Changing a nanobody against the END3 EH domain

The target is the EH domain of actin cytoskeleton-regulatory complex protein END3 from Eremothecium gossypii: EIKKYWQIFSGLSPSDNKVTHDQVAPILHNSKLEAGVLGKIWFLSDIDGDGNLDFEEFVICMRLIFDMVNQNITAVPDELPDWLVPGSKVE

The starting binder is a nanobody: QLQLVESGGGLVQAGGSLRLSCTASGSAKLMGWFRQGPGKEREFVAVISKIGLSTYYVDSVKGRFTISRDNAKNTLYLQMNSLKSEDTAVYYCAALRAQSSIKIYWGKGTRVTVSS

Folding the sequences together gives this model.
């Protein structure tokens, strides 16, 4: 699964190992999720708050989209579950 | 705990302007605005990075709304111009913090009503 996300990430032509909202936008729109849901997913994914996603943040974004689309969760949480939290992004 | 307090909401005629403010009790990474219209789900409006150089807006408000922040005052702003009836909503301030966990903090909201 991580290998699949890396292939998608690399295909978006990252700059300085990050992708912009515009680069990710087609994936967001193709999910068919509501704009408010997509905005919240983005808000939780851009942990560094720099307006772009590195690969760790991109994986969070993809996992939240996947879980919403497959109805593994019914709402995007306000707090990331511990198993999704990258150790490098806290403290 | 991060606390967020919005202000600046009110009644305004279509074509008018309002400026919303949100004061945070401490620093935050991303900050942004969401809104919930009558009978609708809460929707994203705009987000601004900590440095303030990266902004993003939902298409329906582009060119009309401007998000900004003053990190010295821990305050987030939304300048809303050319208001339309569909902008009627409760506007919520949102802030991301990454400490021991990654969590969004929400304000209680400020009501904006745009009359024709």
């Amino acid at each position: 699964e991580i290998k699949k996300y890396w292939q998608i990430f690399s295909g978006l032509s990252p700059s300085d190992n990050k992708v912009t909202h515009d680069q990710v936008a087609p994936i967001l729109h193709n999910s068919k999720l509501e704009a408010g849901v997509l905005g919240k997913i983005w808000f939780l994914s851009d942990i560094d708050g720099d307006g772009n996603l590195d690969f760790e943040e991109f994986v969070i974004c993809m996992r939240l989209i996947f879980d919403m689309v497959n109805q593994n969760i019914t709402a995007v949480p306000d707090e990331l579950p511990d198993w999704l939290v990258p150790g490098s992004k806290v403290e | 705990q991060l606390q967020l307090v919005e202000s600046g909401g009110g009644l305004v005629q279509a074509g008018g302007s309002l400026r919303l403010s949100c004061t945070a009790s401490g620093s935050a990474k991303l900050m942004g605005w969401f809104r919930q219209g009558p009978g609708k789900e809460r929707e994203f409006v705009a987000v601004i990075s900590k440095i303030g150089l990266s902004t993003y807006y939902v298409d329906s408000v582009k060119g009309r709304f401007t998000i900004s922040r003053d990190n010295a005052k821990n305050t987030l702003y939304l300048q809303m111009n050319s208001l339309k009836s569909e902008d009627t909503a409760v506007y919520y301030c949102a802030a991301l913090r990454a400490q021991s966990s990654i969590k969004i903090y929400w304000g209680k909201g400020t009501r904006v009503t745009v009359s024709s």

The site includes the target's helical Phe43 and Leu44, its loop from Asp46 to Gly51, and its loop residues Asp78 to Leu80. Numbering is sequential along each chain, with no antibody scheme. All structures and outcomes here are computed, and none is measured. Each mutant is made from the template, the best design so far.

Does predicted binding rise after changing binder glutamine 99 to serine? No, it stays about flat. The hydrogen bond to target Glu91 runs between backbones, so either residue can supply it. The template stays.

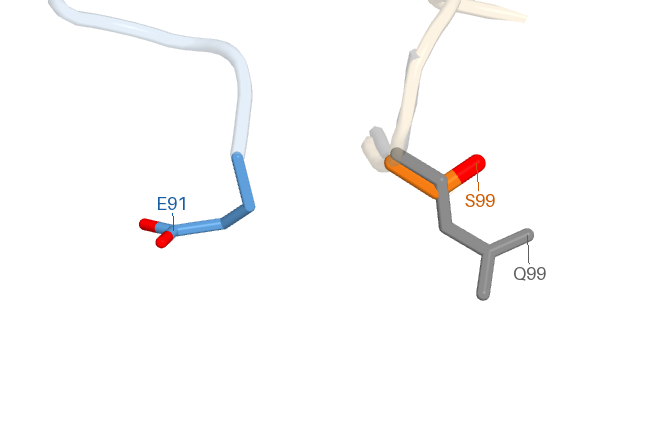
Glutamine 99 to serine beside target Glu91, with the old side chain gray, the new one orange and the target blue. Dashes in these pictures mark polar contacts in a single prediction; the discussion ignores those that don't recur across predictions.

Does changing glycine 32 to tyrosine and alanine 95 to valine make the binder stick better? No, predicted binding is far worse, and both are dropped. The original residues only graze target Phe43, and the mutant cannot be placed reliably. There may be too little room for larger side chains.

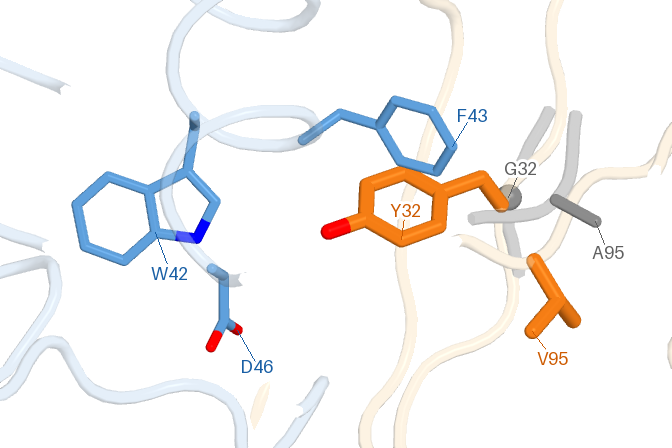
Glycine 32 to tyrosine and alanine 95 to valine, with target Trp42, Phe43 and Asp46.

What happens when the binder carries lysine 29 to histidine and tyrosine 56 to histidine? Predicted binding deteriorates, so neither is kept. His56 adds a hydrogen bond to target His21, but position 29 stops resting against target Asp48, and binder Lys50 loses its backbone bond to target Gly49. The losses may outweigh the gains.

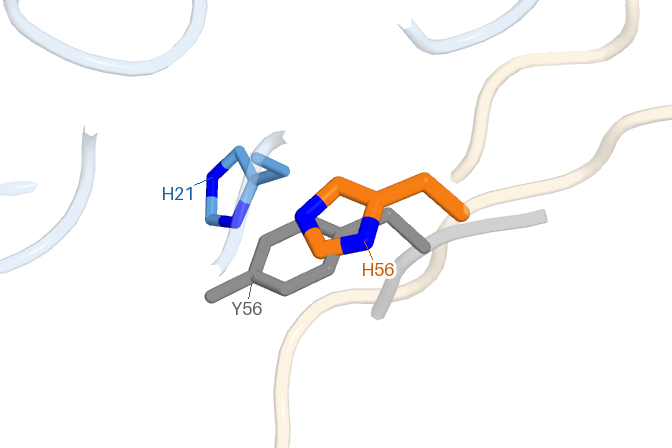
Tyrosine 56 to histidine beside target His21.

Does predicted binding rise after changing binder serine 54 to histidine and tyrosine 56 to histidine? No, it stays about flat, and the template stands. His54 keeps the bond to target Asp50's backbone and meets target Gly51, while His56 again bonds to target His21. His56 seems tolerable, which casts suspicion on His29 in the previous mutant.

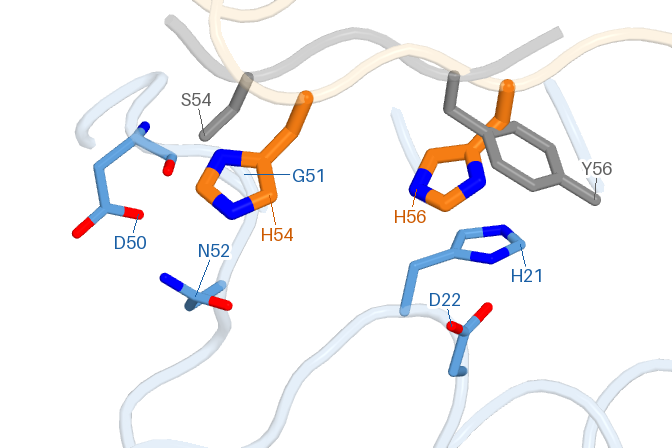
Serine 54 to histidine and tyrosine 56 to histidine, with target His21, Asp50 and Gly51.

In your view, does lysine 103 to glutamine make the binder stick better? No, predicted binding stays roughly where it was, and lysine remains. Both side chains lie against target Glu79, suggesting that the positive charge adds little.

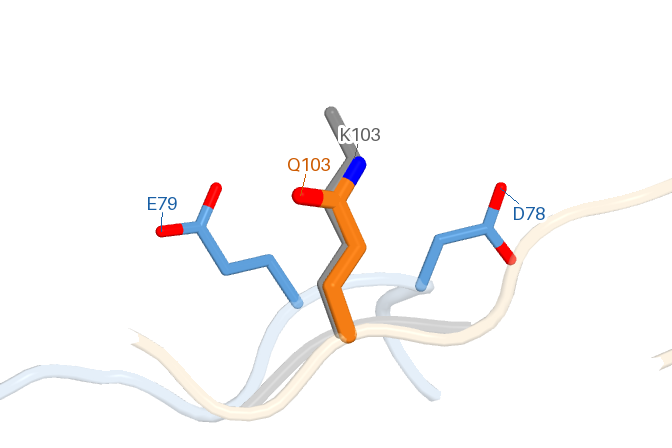
Lysine 103 to glutamine beside target Asp78 and Glu79.

What happens when the binder carries isoleucine 104 to tryptophan? Predicted binding deteriorates sharply. Ile104 nestles against target Lys40, Phe43 and Leu44 and forms a backbone bond with target Asp78. With tryptophan, no dependable arrangement emerges, probably because its double ring is too bulky. Isoleucine stays.

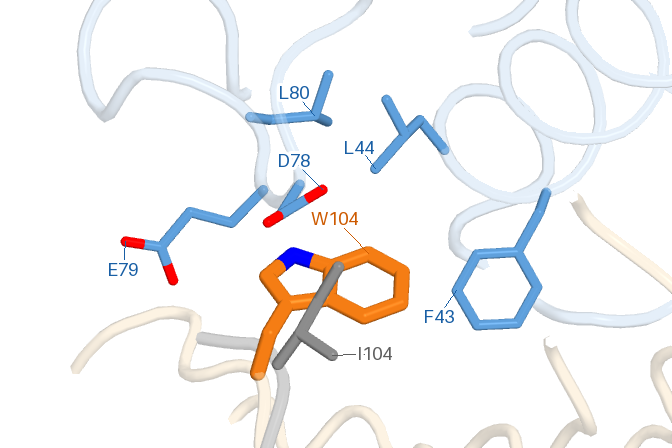
Isoleucine 104 to tryptophan near target Phe43, Leu44 and Asp78, with the old binder laid onto the new pose.

Does predicted binding rise after changing binder lysine 103 to threonine? No, it stays about flat, and the change is set aside. Threonine still touches target Glu79. Among other shifts, binder Lys29 gains a salt bridge with target Glu91 while binder Ser101 loses its bond to target Glu79, perhaps an even trade.

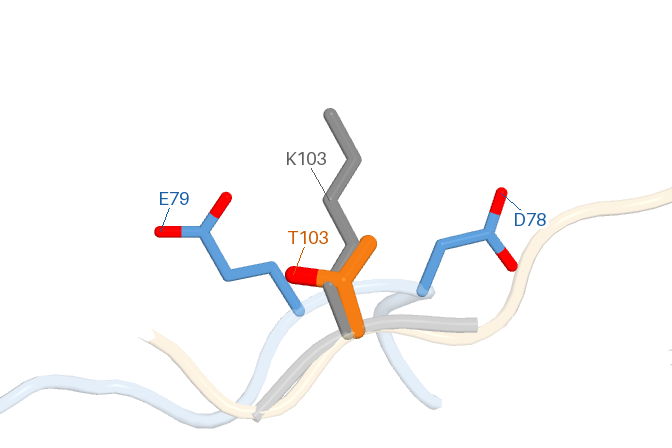
Lysine 103 to threonine beside target Asp78 and Glu79.

Does isoleucine 102 to valine make the binder stick better? Yes, it slightly improves predicted binding, and Val102 enters the template. One carbon smaller, valine keeps the contacts with target Ile47, Leu80 and Val85 and the backbone bond to Leu80, giving up target Val90. It may sit more comfortably in this hydrophobic pocket, though the contacts alone do not explain the gain.

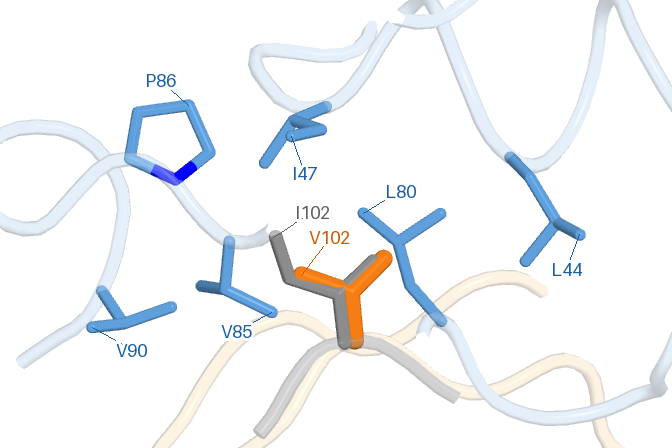
Isoleucine 102 to valine among target Ile47, Leu80, Val85 and Val90.

What happens when the binder carries serine 54 to tyrosine and alanine 94 to tryptophan? Predicted binding deteriorates greatly, the binder's placement becomes uncertain, and both are discarded. In the template, Ser54 only brushes target Asp50 and Gly51, whereas Ala94 sits against target Phe43. Tryptophan could crowd that ring, but neither change is tested alone.

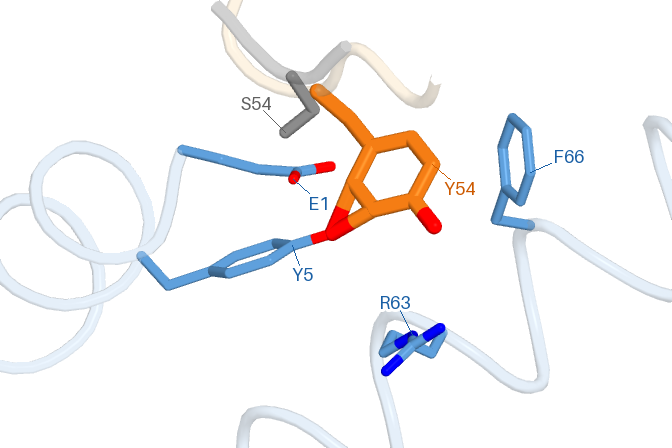
Serine 54 to tyrosine near target Tyr5, Arg63 and Phe66, with the old binder laid onto the new pose.

Does predicted binding rise after changing binder serine 49 to threonine and valine 102 to asparagine? No, it falls steeply, with no trustworthy complex, so the template stays. Ser49 normally touches target Asp50, and Val102 occupies the hydrophobic pocket. Burying a polar amide there is probably costly, although threonine may contribute.

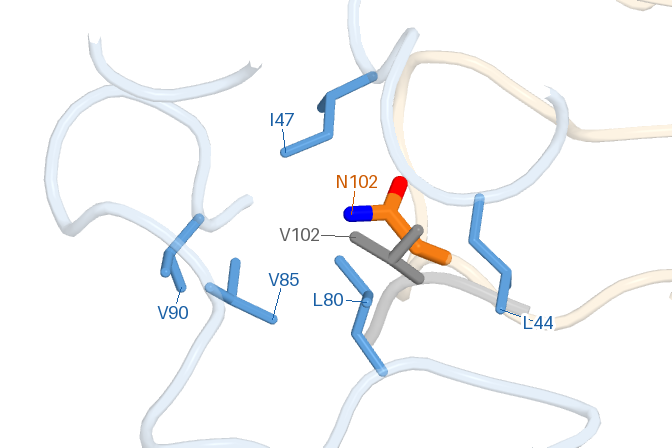
Valine 102 to asparagine with target Ile47, Leu80 and Val85.

Would you expect valine 102 to tyrosine to make the binder stick better? No, predicted binding is far worse, and valine remains. Its fit against target Ile47, Leu80 and Val85 gives way to an uncertain placement, suggesting that the pocket cannot hold an aromatic ring.

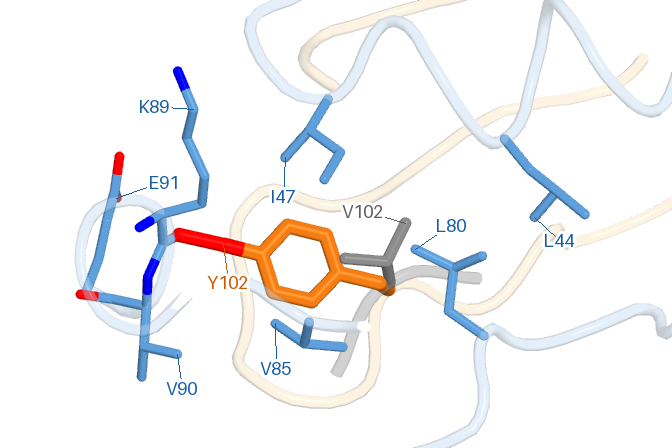
Valine 102 to tyrosine with target Ile47, Leu80 and Val85.

What happens when the binder carries leucine 30 to asparagine and tyrosine 56 to leucine? Predicted binding improves, and both enter the template. Leu30 merely leans on target Phe43, Asp46 and Gly49, whereas Asn30 keeps the Phe43 contact and hydrogen-bonds to the backbones of Phe43 and Asp46. Leu56 retains target His21 and reaches target Trp42. An amide suits exposed backbone and leucine suits an aromatic neighbor, so either could help.

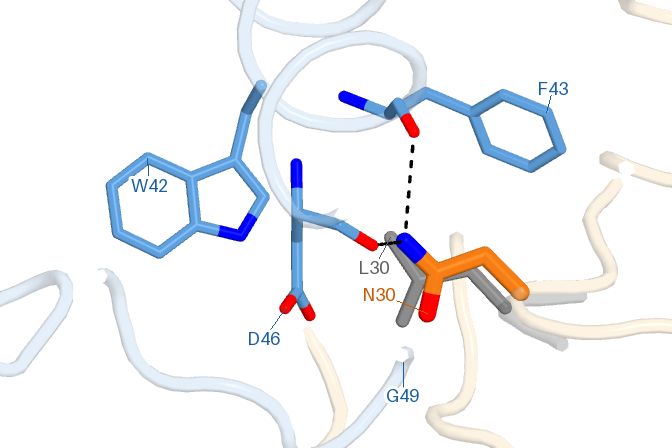
Leucine 30 to asparagine with target Phe43, Asp46 and Gly49.

Does predicted binding rise after changing binder alanine 98 to serine and glutamine 99 to serine? No, it stays about flat, and neither is kept. Position 98 goes from glancing contacts to a hydrogen bond with target Lys89's backbone, while position 99 keeps its bond to target Glu91. The new bond may simply replace one with water.

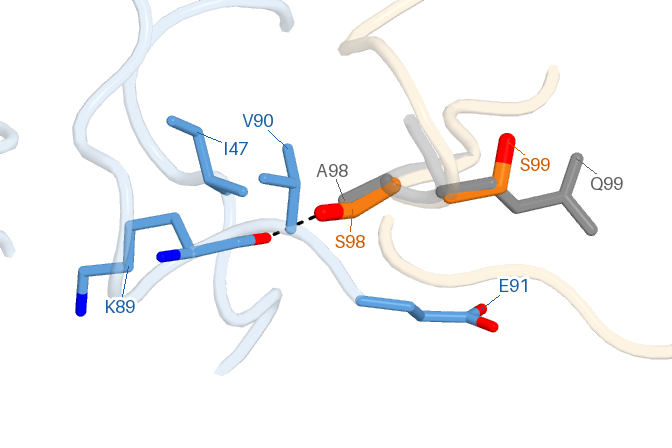
Alanine 98 to serine and glutamine 99 to serine, with target Lys89, Val90 and Glu91.

Does serine 100 to tryptophan make the binder stick better? No, predicted binding hardly moves, and serine stays. Either residue only skims target Val90, so the large ring apparently finds little to hold.

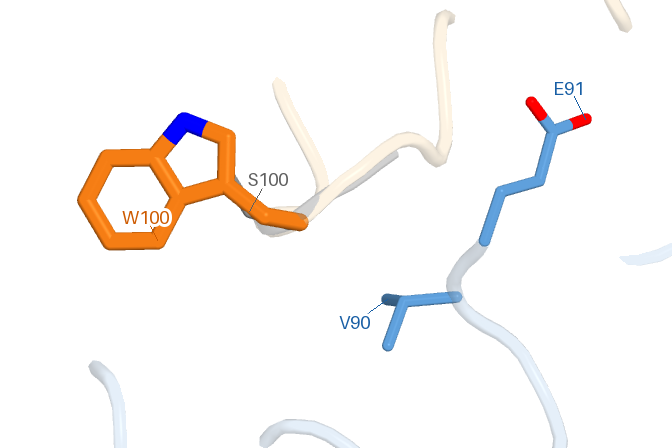
Serine 100 to tryptophan near target Val90 and Glu91.

What happens when the binder carries glutamine 99 to aspartate? Predicted binding stays about level, leaving the template unchanged. The backbone bond to target Glu91 survives, though two negative charges now sit close together. A new salt bridge from binder Lys29 to that glutamate may offset the repulsion.

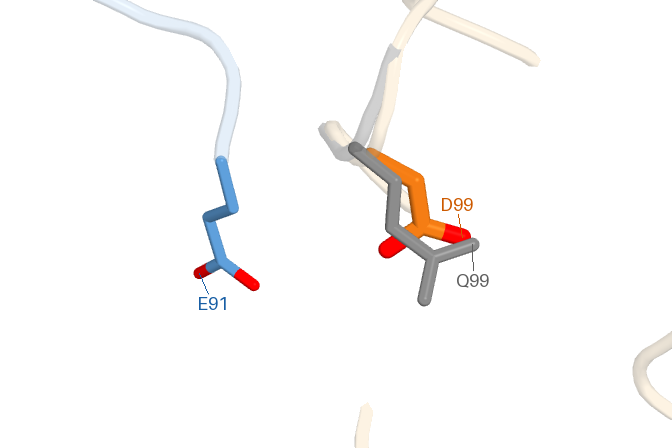
Glutamine 99 to aspartate beside target Glu91.

Does predicted binding rise after changing binder serine 49 to leucine and valine 102 to leucine? No, it falls a long way, and both are dropped. Leu49 adds target Gly49 to its Asp50 contact, and Leu102 trades target Val85 for Leu44. Binder Lys50 loses its backbone bond to target Gly49, and binder Leu56 leaves target Trp42. Either larger side chain may be nudging the binder out of position.

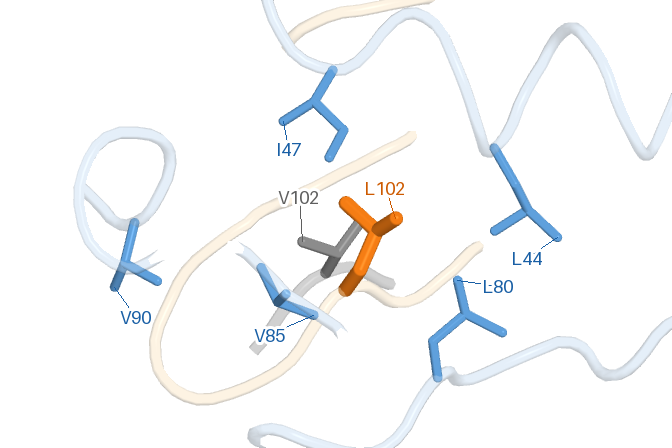
Valine 102 to leucine among target Leu44, Ile47, Leu80 and Val85.

In your view, does lysine 50 to histidine make the binder stick better? No, predicted binding is about the same, and lysine stays. The backbone bond to target Gly49 persists, probably needing no particular side chain. An extra bond from binder Asn30 to target Asp46 brings no evident benefit.

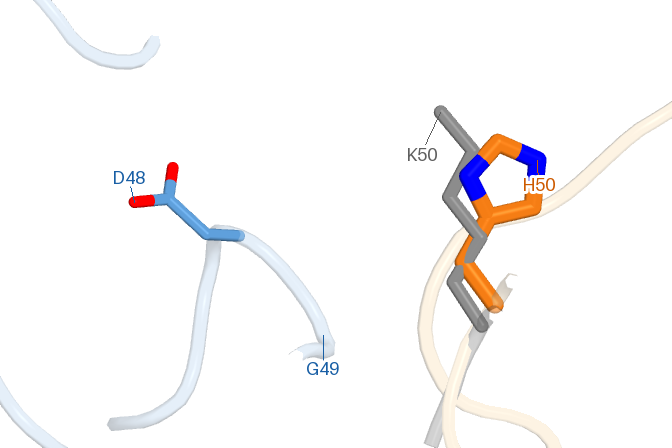
Lysine 50 to histidine beside target Asp48 and Gly49.

What happens when the binder carries alanine 94 to phenylalanine and lysine 103 to threonine? Predicted binding deteriorates severely, so neither is kept. Phe94 still meets target Phe43, but binder Asn30 loses its bond to that residue's backbone, and Thr103 scarcely reaches target Glu79. Since Thr103 alone is neutral in an earlier template, crowding by Phe94 is the likelier cause.

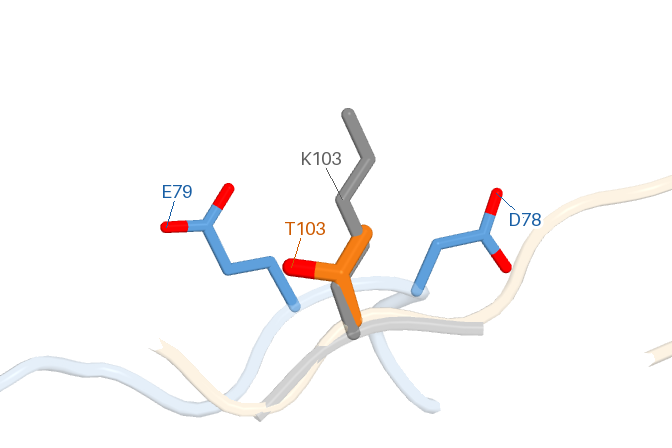
Lysine 103 to threonine with target Asp78 and Glu79.

Does predicted binding rise after changing binder serine 49 to alanine and leucine 56 to tyrosine? Yes, it rises slightly, and both enter the template. Ala49 still touches target Asp50, while the restored Tyr56 keeps target His21 but loses Trp42. Binder Ile51 gains a backbone bond to target Gly49 and contact with target Asp50. A closer fit along this loop may explain the gain, though neither change is isolated.

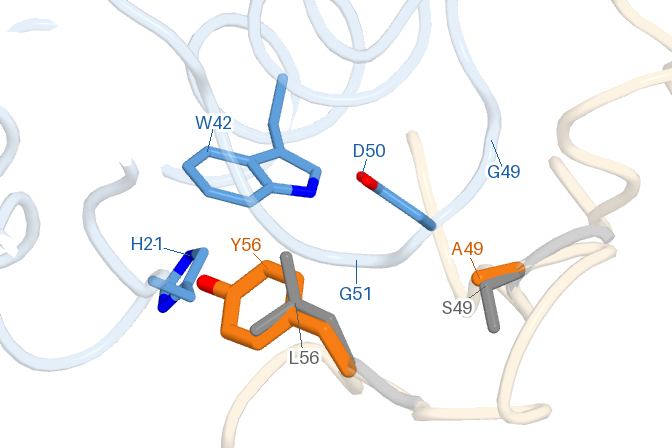
Serine 49 to alanine and leucine 56 to tyrosine, with target His21, Trp42, Gly49 and Asp50.

This mutant is the best overall, differing from the start by Asn30, Ala49 and Val102, and its predicted binding is far better: QLQLVESGGGLVQAGGSLRLSCTASGSAKNMGWFRQGPGKEREFVAVIAKIGLSTYYVDSVKGRFTISRDNAKNTLYLQMNSLKSEDTAVYYCAALRAQSSVKIYWGKGTRVTVSS

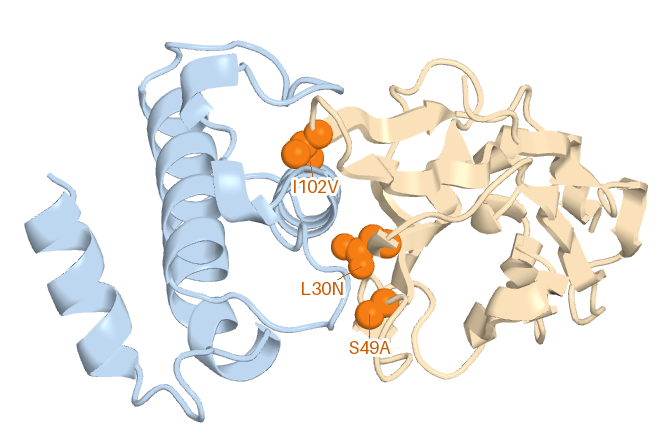
The final complex, with the target pale blue, the binder pale orange and side chains that differ from the start as orange spheres.

The predictions favor a binder that surrounds target Phe43 with hydrophobic side chains, here Phe34, Val47, Ala94, Leu96 and Ile104. At binder position 102, compact valine fares best in the pocket of target Ile47, Leu80 and Val85, with isoleucine close behind. Hydrogen bonds to the target's backbone complete the interface, from binder Asn30 and from the backbones of binder positions 50, 51, 99, 102 and 104. An amide at binder position 30, a small residue at 49, and tyrosine or leucine at 56 appear favorable, though all are judged from paired changes.

The predictions disfavor tyrosine at binder position 102 and tryptophan at 104. Paired changes also caution against aromatic rings at 94, asparagine or leucine at 102, and added bulk at 32, 49 or 95. Binder positions 50, 98, 99, 100 and 103 tolerate the replacements tried, with no clear predicted gain.